The target is a Nudix hydrolase domain-containing protein from Microscillaceae.

Target sequence: MPPNFRLKAFCLLLRDNQMLLSKHFDKNRNDYFVRPLGGTVEFQERSEDTLRREINEEIGAEIIEPQLVTVMEDIFDYRGEPYHDVVFLYHAKFADASWYQKDDIVCTEMDGAVFPTYWLSLEEIKENGYRLVPDGLEAVLKNTLLS

Starting minibinder: GDDDDDDRNRRRIAYLREKLREAIAMLRKAERLRAAANASGDDSAKARALRRYLRYQIQYLQRKIKWIEKAIAEREQ

This is the structural model for those sequences.
Amino acid sequence: MPPNFRLKAFCLLLRDNQMLLSKHFDKNRNDYFVRPLGGTVEFQERSEDTLRREINEEIGAEIIEPQLVTVMEDIFDYRGEPYHDVVFLYHAKFADASWYQKDDIVCTEMDGAVFPTYWLSLEEIKENGYRLVPDGLEAVLKNTLLS
Amino acid sequence: GDDDDDDRNRRRIAYLREKLREAIAMLRKAERLRAAANASGDDSAKARALRRYLRYQIQYLQRKIKWIEKAIAEREQ
Repeated sequence: MPPNFRLKAFCLLLRDNQMLLSKHFDKNRNDYFVRPLGGTVEFQERSEDTLRREINEEIGAEIIEPQLVTVMEDIFDYRGEPYHDVVFLYHAKFADASWYQKDDIVCTEMDGAVFPTYWLSLEEIKENGYRLVPDGLEAVLKNTLLS
Repeated sequence: GDDDDDDRNRRRIAYLREKLREAIAMLRKAERLRAAANASGDDSAKARALRRYLRYQIQYLQRKIKWIEKAIAEREQ
């Protein structure tokens, strides 16, 4: 079967101890997971530019000051398909500070799928029973950005 | 060097033009579907949801097209 080998760029956008995450339902696991906004690096695109492009496409926002936090691997099955992701994890800021006041941001993907977003702390993620992806992100946040 | 940088830039522009054509085709299809949904007169919850879904898709594609056009223009300078 064709494996999905992907380069991903994900954006940590922080408001106090909360991060902006899209929420998704995994029907095979029967659970919800949350992840940072971002997407697949395109052919001959630098991951920093992927970040800017994807945030613009998904929510209509501009980001500034992208800083690479780390590179992660995420190897998982989703809806019966295997994935192998290399994730460039960035921290960035909204250019327009009014975005930090929004609690109704909708994330749109290319096929027209729409996902709600939430500003969530690690404690709130746990309280809601959500799975934070990619695996290992919690440890990265505790060691780099929430200390 | 400089010749290699120019070749990479030309390849990137060619790729962006391919993605632009694809996005425009998707946008035109979404617009046609939305027009058909509007013309149907169907005001059911299902029909309203479809129109809302297409509105989001059109918005996404418009942002994507604008981004690609800007990226091409910057590289052609």

All structures and outcomes here are computed rather than measured, with each predicted complex scored at its interface.

What happens when the binder takes R to V at position 12, Y to F at position 15 and Y to F at position 56?

Result: The variant is predicted to be very harmful and has no reliable binding pose, so the starting design remains the reference, meaning the best so far. On the binder's first helix, R12 forms a salt bridge with target E45 and a hydrogen bond to the target's F43 backbone. Valine's side chain can do neither. Both tyrosines also lose their hydroxyls, Y15 beside target E42 and F43, and Y56 beside target V106 and V114.

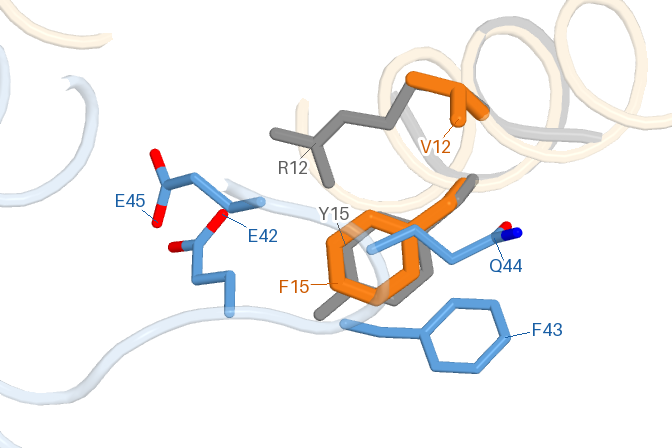
Substitutions at 12 (R to V) and 15 (Y to F) overlaid on the reference pose, with old side chains gray, new ones orange and target E42 to E45 blue. Only one of the repeated predictions is pictured each time, with dashes for its possible hydrogen bonds; a bond that most other predictions lack is treated as absent in the text.

How about R to L at position 12 with Y to F at position 60?

Result: This pair is expected to reduce affinity and is dropped. The binder's Y60, on the second helix, hydrogen bonds to target E57 and nestles against E58, T108, E109 and M110. Phenylalanine keeps the ring without the hydroxyl, while leucine removes the charge of binder R12. Lost polar contacts are a plausible cause, though the new pose is uncertain.

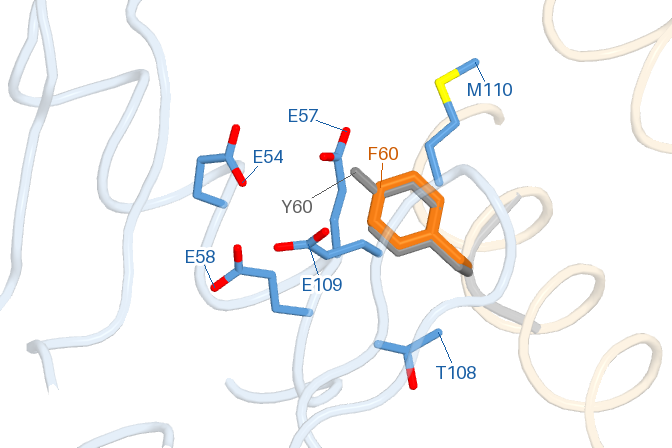
Y to F at position 60, among target E57, E58 and M110.

What do R to E at position 11 and Y to I at position 60 do?

Result: The variant is far inferior by the score and cannot be placed reliably. Isoleucine lacks both the ring and the hydroxyl that binder Y60 uses. Binder R11 only grazes target Q44, but a negative charge there may be unwelcome near the target's glutamates.

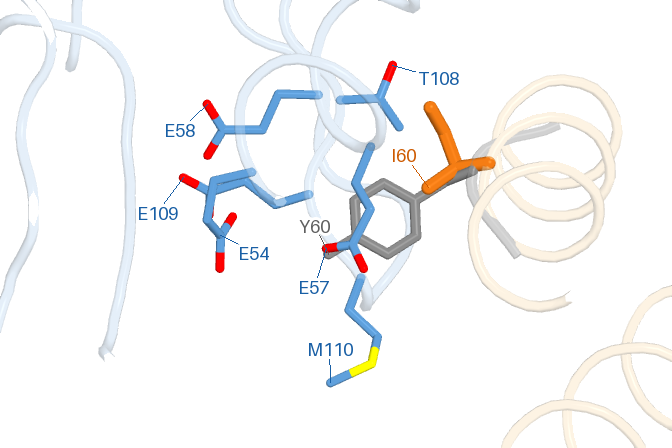
Y to I at position 60, overlaid on the reference pose near target E57 and M110.

What if both changes are to asparagine, R to N at position 12 and Y to N at position 60?

Result: Affinity is expected to fall sharply, and no dependable pose emerges. Asparagine can hydrogen bond, but it is short and neutral. It probably cannot reach target E45 and E57 as the original side chains do.

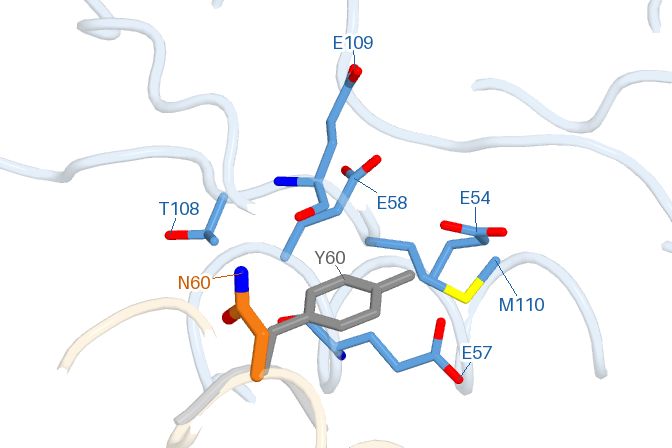
Y to N at position 60, overlaid on the reference pose near target E57 and T108.

How does the second helix respond to Q to M at position 57 and R to P at position 63?

Result: The pair is predicted to be strongly harmful, leaving the pose unresolved. Binder Q57 rests on target D111 and G112, while binder R63 hydrogen bonds to the backbone of target N56 and E57. Proline cannot donate those bonds and tends to kink a helix, making it the likelier culprit.

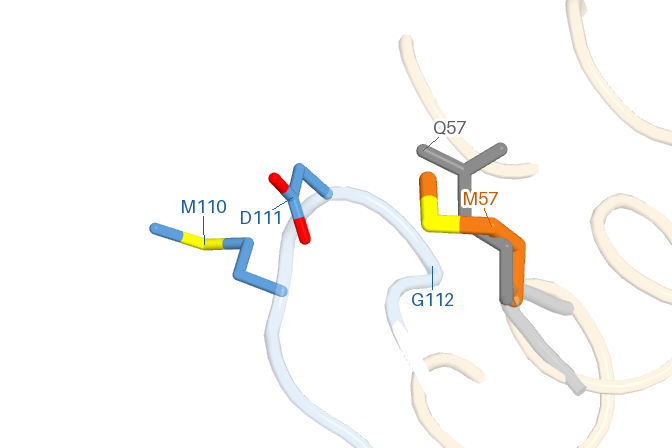
Q to M at position 57, overlaid on the reference pose beside target M110, D111 and G112.

And R to E at position 8 with R to V at position 63?

Result: By the score, this variant is greatly inferior, and its placement is unreliable. Valine has no way to replace the hydrogen bonds from binder R63. Binder R8 merely brushes target Q44, but together the substitutions make the binder more negative, which may suit this acidic site poorly.

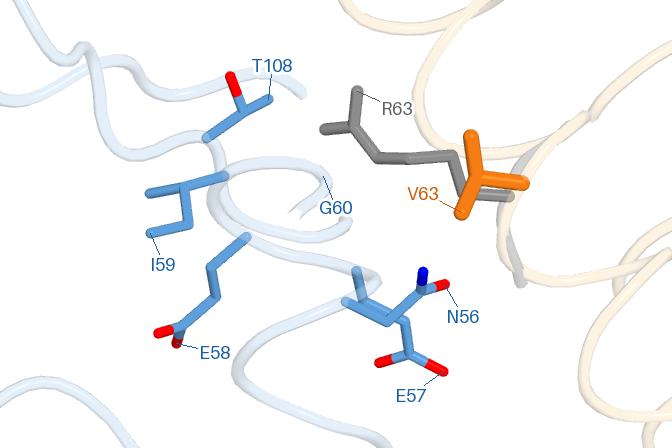
R to V at position 63, overlaid on the reference pose near target N56, E57 and G60.

What comes of Y to R at position 15, Y to F at position 60 and R to K at position 63?

Result: The trio is expected to reduce affinity greatly and yields no trustworthy pose. The binder gives up the ring against target F43 and the hydroxyl bonded to target E57. Lysine preserves the charge at 63, but lacks arginine's broad, forked tip for bonding to neighboring backbone oxygens. Any of these could matter.

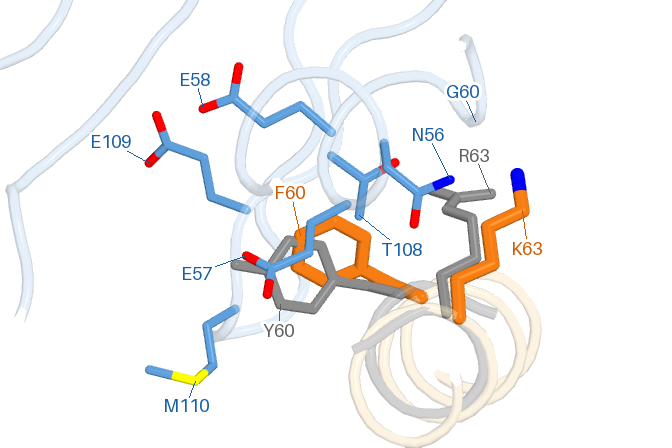
Substitutions at 60 (Y to F) and 63 (R to K), overlaid on the reference pose near target N56, E57 and M110.

What about R to H at position 8 and K to M at position 64?

Result: These are predicted to be very harmful, with no settled pose. Binder K64 forms salt bridges with target E42 and E57 and leans on target M110. Methionine could offer similar packing and avoid repulsion from nearby target R53, but it is neutral, so the salt bridges may be the more valuable part.

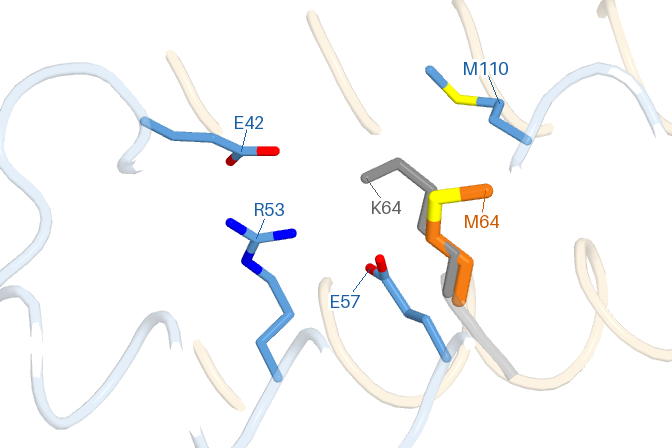
K to M at position 64, overlaid on the reference pose among target E42, R53, E57 and M110.

How do Q to V at position 57 and Y to W at position 60 fare?

Result: The variant is far inferior by the score, and its pose is doubtful. Tryptophan is aromatic, but it is bulkier than tyrosine and may not present its hydrogen bond donor to target E57. Valine, meanwhile, puts a short, greasy side chain where glutamine meets target D111.

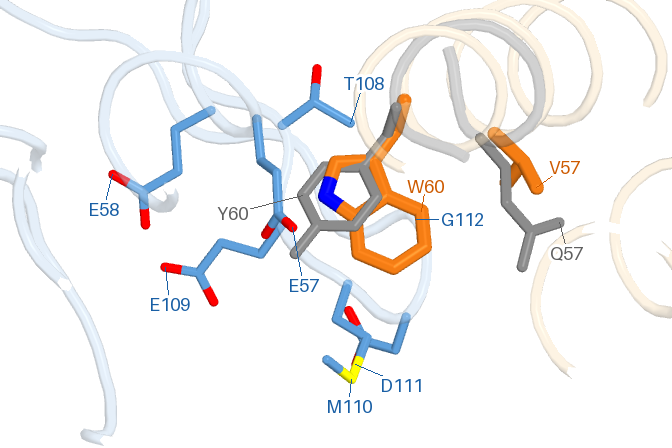
Substitutions at 57 (Q to V) and 60 (Y to W), near target E57, M110 and D111.

What follows from Y to T at position 53, Q to H at position 57 and Y to T at position 60?

Result: The set is expected to reduce affinity and is not kept. Binder H57 gains a hydrogen bond to the target's M110 backbone, but the small threonines seem to cost more. Binder T53 loses tyrosine's bond to the target's D111 backbone, and T60 retains only target M110 as a partner. Binder R12 also slips off target Q44.

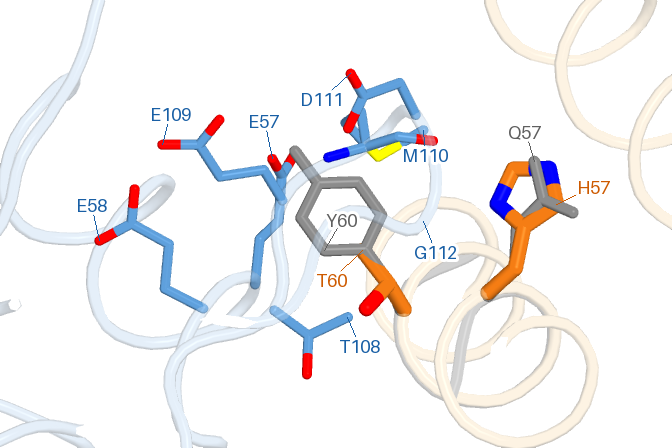
Substitutions at 57 (Q to H) and 60 (Y to T), near target E57, M110 and D111.

What is the effect of R to Q at position 11 with L to Q at position 61?

Result: The pair is predicted to be highly harmful, and no clear pose remains. Binder R11 and L61 make only glancing contact with target Q44 and M110, respectively, so the contacts do not explain it. Leucine may help hold the binder's helices together, a job less suited to polar glutamine.

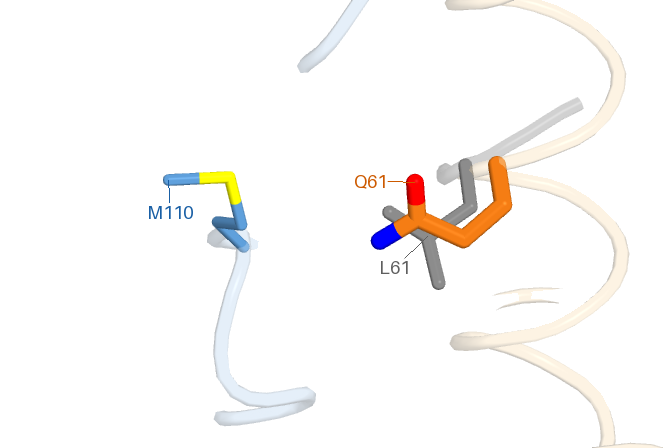
L to Q at position 61, overlaid on the reference pose beside target M110.

What happens with R to A at position 21, R to K at position 55 and K to R at position 64?

Result: This variant is expected to enhance affinity and becomes the reference, with all three substitutions carried forward. Binder positions 21 and 55 have no lasting target contact before or after. R64 keeps lysine's salt bridges to target E42 and E57 and its packing against M110. Arginine may span the glutamates more comfortably, but the contacts show no clear cause, and binder R12 even loses its bond to the target's F43 backbone.

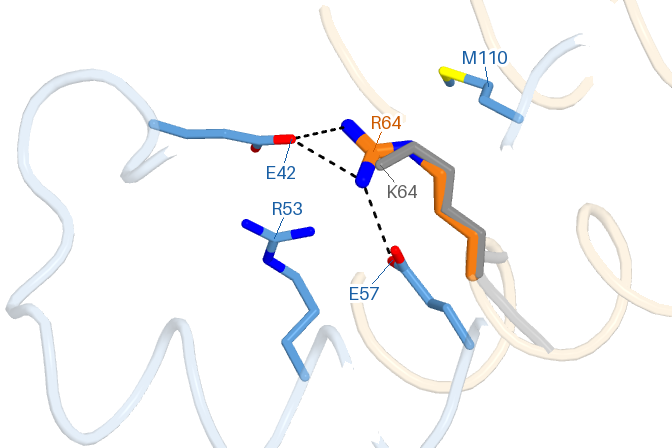
K to R at position 64, among target E42, R53, E57 and M110.

How about R to S at position 63 with R to K at position 64?

Result: Against the new reference, the pair is far inferior by the score and lacks a reliable pose. The starting design docks with lysine at 64, so suspicion falls mainly on serine, which is probably too short to reach the backbone of target E57 as binder R63 does.

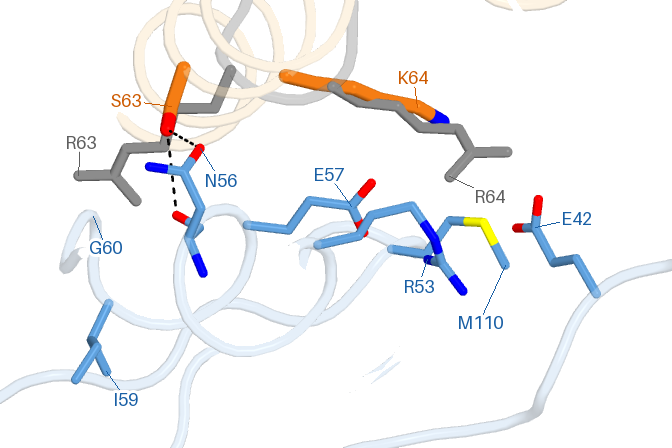
Substitutions at 63 (R to S) and 64 (R to K), near target E42, N56 and E57.

What do Y to F at position 56 and R to K at position 63 do together?

Result: Although chemically conservative, they are predicted to be very harmful and leave the pose uncertain. Binder Y56 lies against target V106, T108 and V114, with no evident hydrogen bond for phenylalanine to lose. That points tentatively to binder R63, whose hold on the target backbone may depend on shape as well as charge.

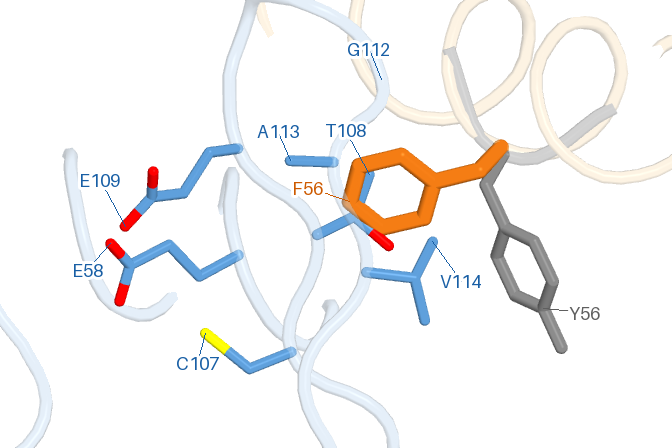
Y to F at position 56, overlaid on the reference pose near target T108 and V114.

What if the binder takes Y to H at position 60, R to L at position 63 and W to E at position 67?

Result: A large reduction in affinity is expected, with no dependable pose. Binder W67 spreads its ring across target R52, R53 and N56. Glutamate might seem a match for those arginines, but it offers much less packing surface. Two binder residues that hydrogen bond to target E57 change as well, so the blame cannot be divided.

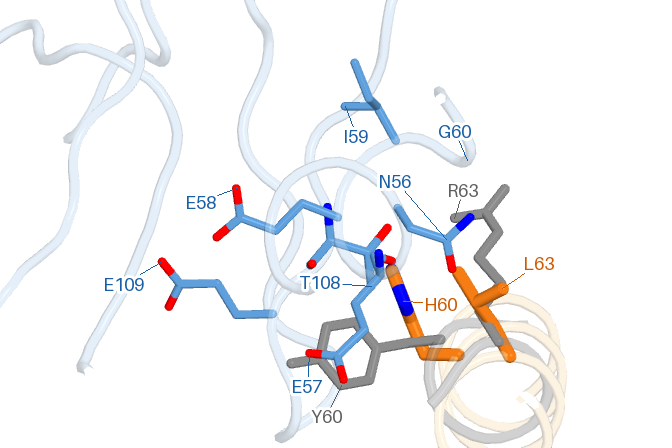
Substitutions at 60 (Y to H) and 63 (R to L), overlaid on the reference pose near target N56, E57 and T108.

And R to M at position 52, Y to K at position 56 and Y to T at position 60?

Result: The variant is much inferior by the score and is set aside. Binder M52 loses arginine's faint contact with target V114, and K56 no longer reaches target V106. T60 bonds to the target's T108 backbone but gives up the E57 hydrogen bond and M110 packing. Binder R12 gains bonds to target F43 and E45, apparently too little to offset the missing rings.

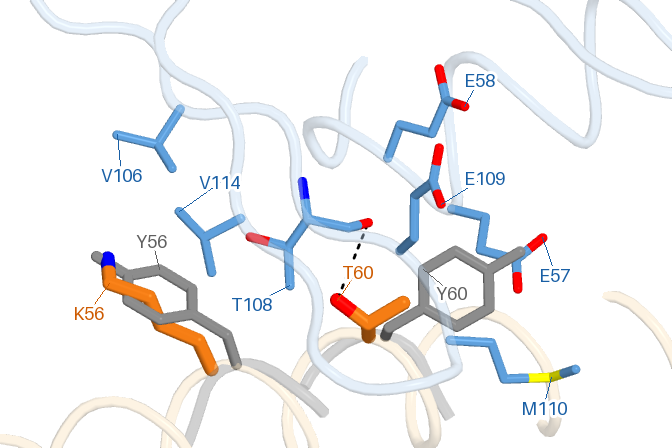
Substitutions at 56 (Y to K) and 60 (Y to T), near target E57, V106, T108 and V114.

How do A to R at position 21 and A to P at position 45 fare?

Result: They are predicted to be harmless, scoring about the same, and the reference stays. Neither binder position makes steady contact with the target in either form. Restoring R21 at no apparent cost hints that alanine there was not behind the earlier gain.

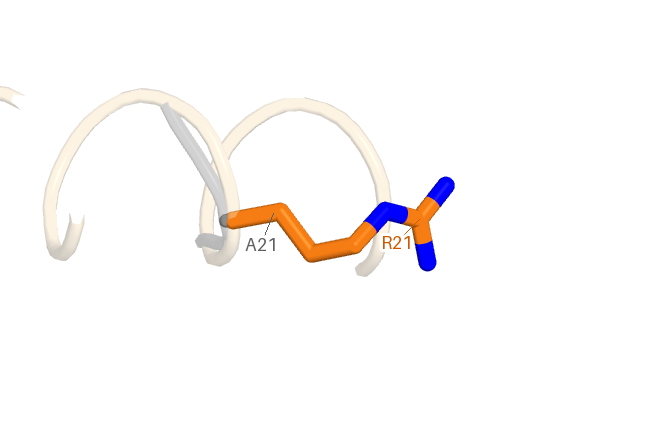
A to R at position 21, with no target residue close enough to draw.

What comes of R to Q at position 11 with A to T at position 71?

Result: The pair is predicted to be helpful, and both join the reference. Binder Q11 hydrogen bonds to target Q44, which arginine only skimmed, while position 71 still has no steady contact. Nearby, binder R8 settles against target Q44, and R12 bonds to the target's F43 backbone and packs against E45. A better seated first helix is the likely reason. This also suggests that glutamine at 61 was the problem in the earlier variant containing Q11.

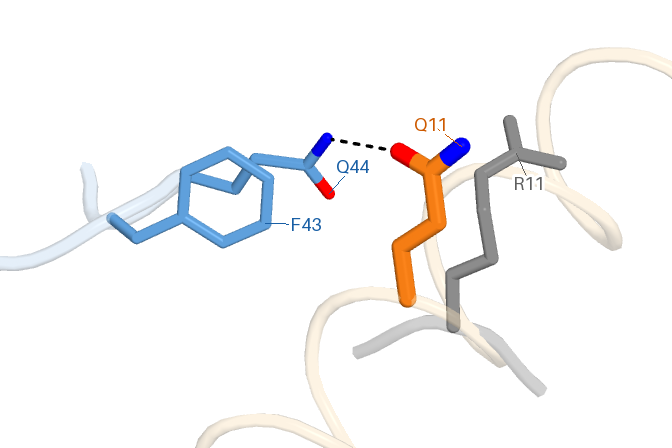
R to Q at position 11, beside target F43 and Q44.

What about R to Y at position 52 with Y to Q at position 53?

Result: This variant is superior by the score and becomes the reference. Binder Y52 packs against hydrophobic target V114, which arginine hardly reached. Q53 gives up tyrosine's hydrogen bond and packing with target D111, but binder Q57 gains a bond to the target's M110 backbone. The new contacts seem to outweigh the old, though neither substitution is tested alone.

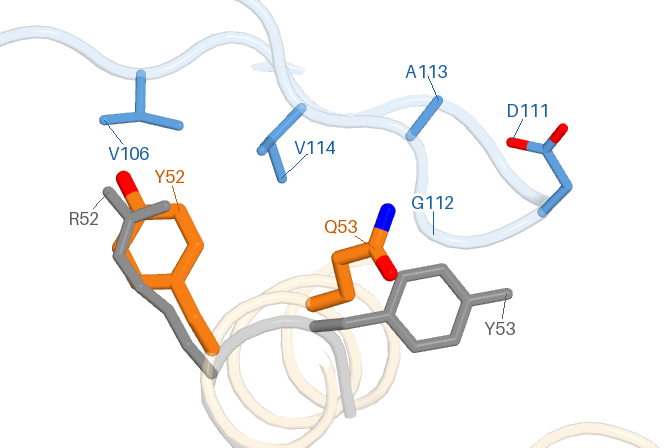
Substitutions at 52 (R to Y) and 53 (Y to Q), near target D111, G112 and V114.

That variant is the best overall, far superior to the start by the score and with a confidently predicted interface. It carries R to Q at position 11, R to A at 21, R to Y at 52, Y to Q at 53, R to K at 55, K to R at 64 and A to T at 71.

Final design: GDDDDDDRNRQRIAYLREKLAEAIAMLRKAERLRAAANASGDDSAKARALRYQLKYQIQYLQRRIKWIEKTIAEREQ

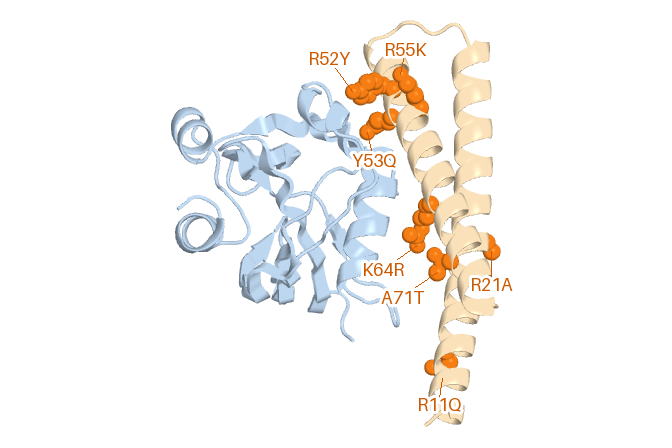
The final complex, with the target pale blue, the binder pale orange and side chains that differ from the start as orange spheres.

For this target, the predictions favor a second helix that surrounds target E57. Binder Y60 supplies a ring and a hydroxyl, R63 reaches the target backbone, and a positive residue at 64, arginine in the best design, bridges target E42 and E57. Around them, large or hydrophobic side chains provide packing: binder Y52 and Y56 on the target's V114 patch, M26 and L61 on target M110, and W67 across target R52, R53 and N56. Binder Q57 adds a hydrogen bond to the target backbone.

On the first helix, the predictions favor a neutral hydrogen bonding partner at 11 for target Q44, arginine at 12 for target F43 and E45, and tyrosine at 15 against target E42 and F43.

They disfavor removing the positive charge at binder position 12 or 64, replacing Y56, or making 61 polar. Every variant that replaces binder Y60 or R63 scores worse, even with a close chemical relative. Because the substitutions always come in groups, these preferences are inferences, firmest where the same pattern recurs.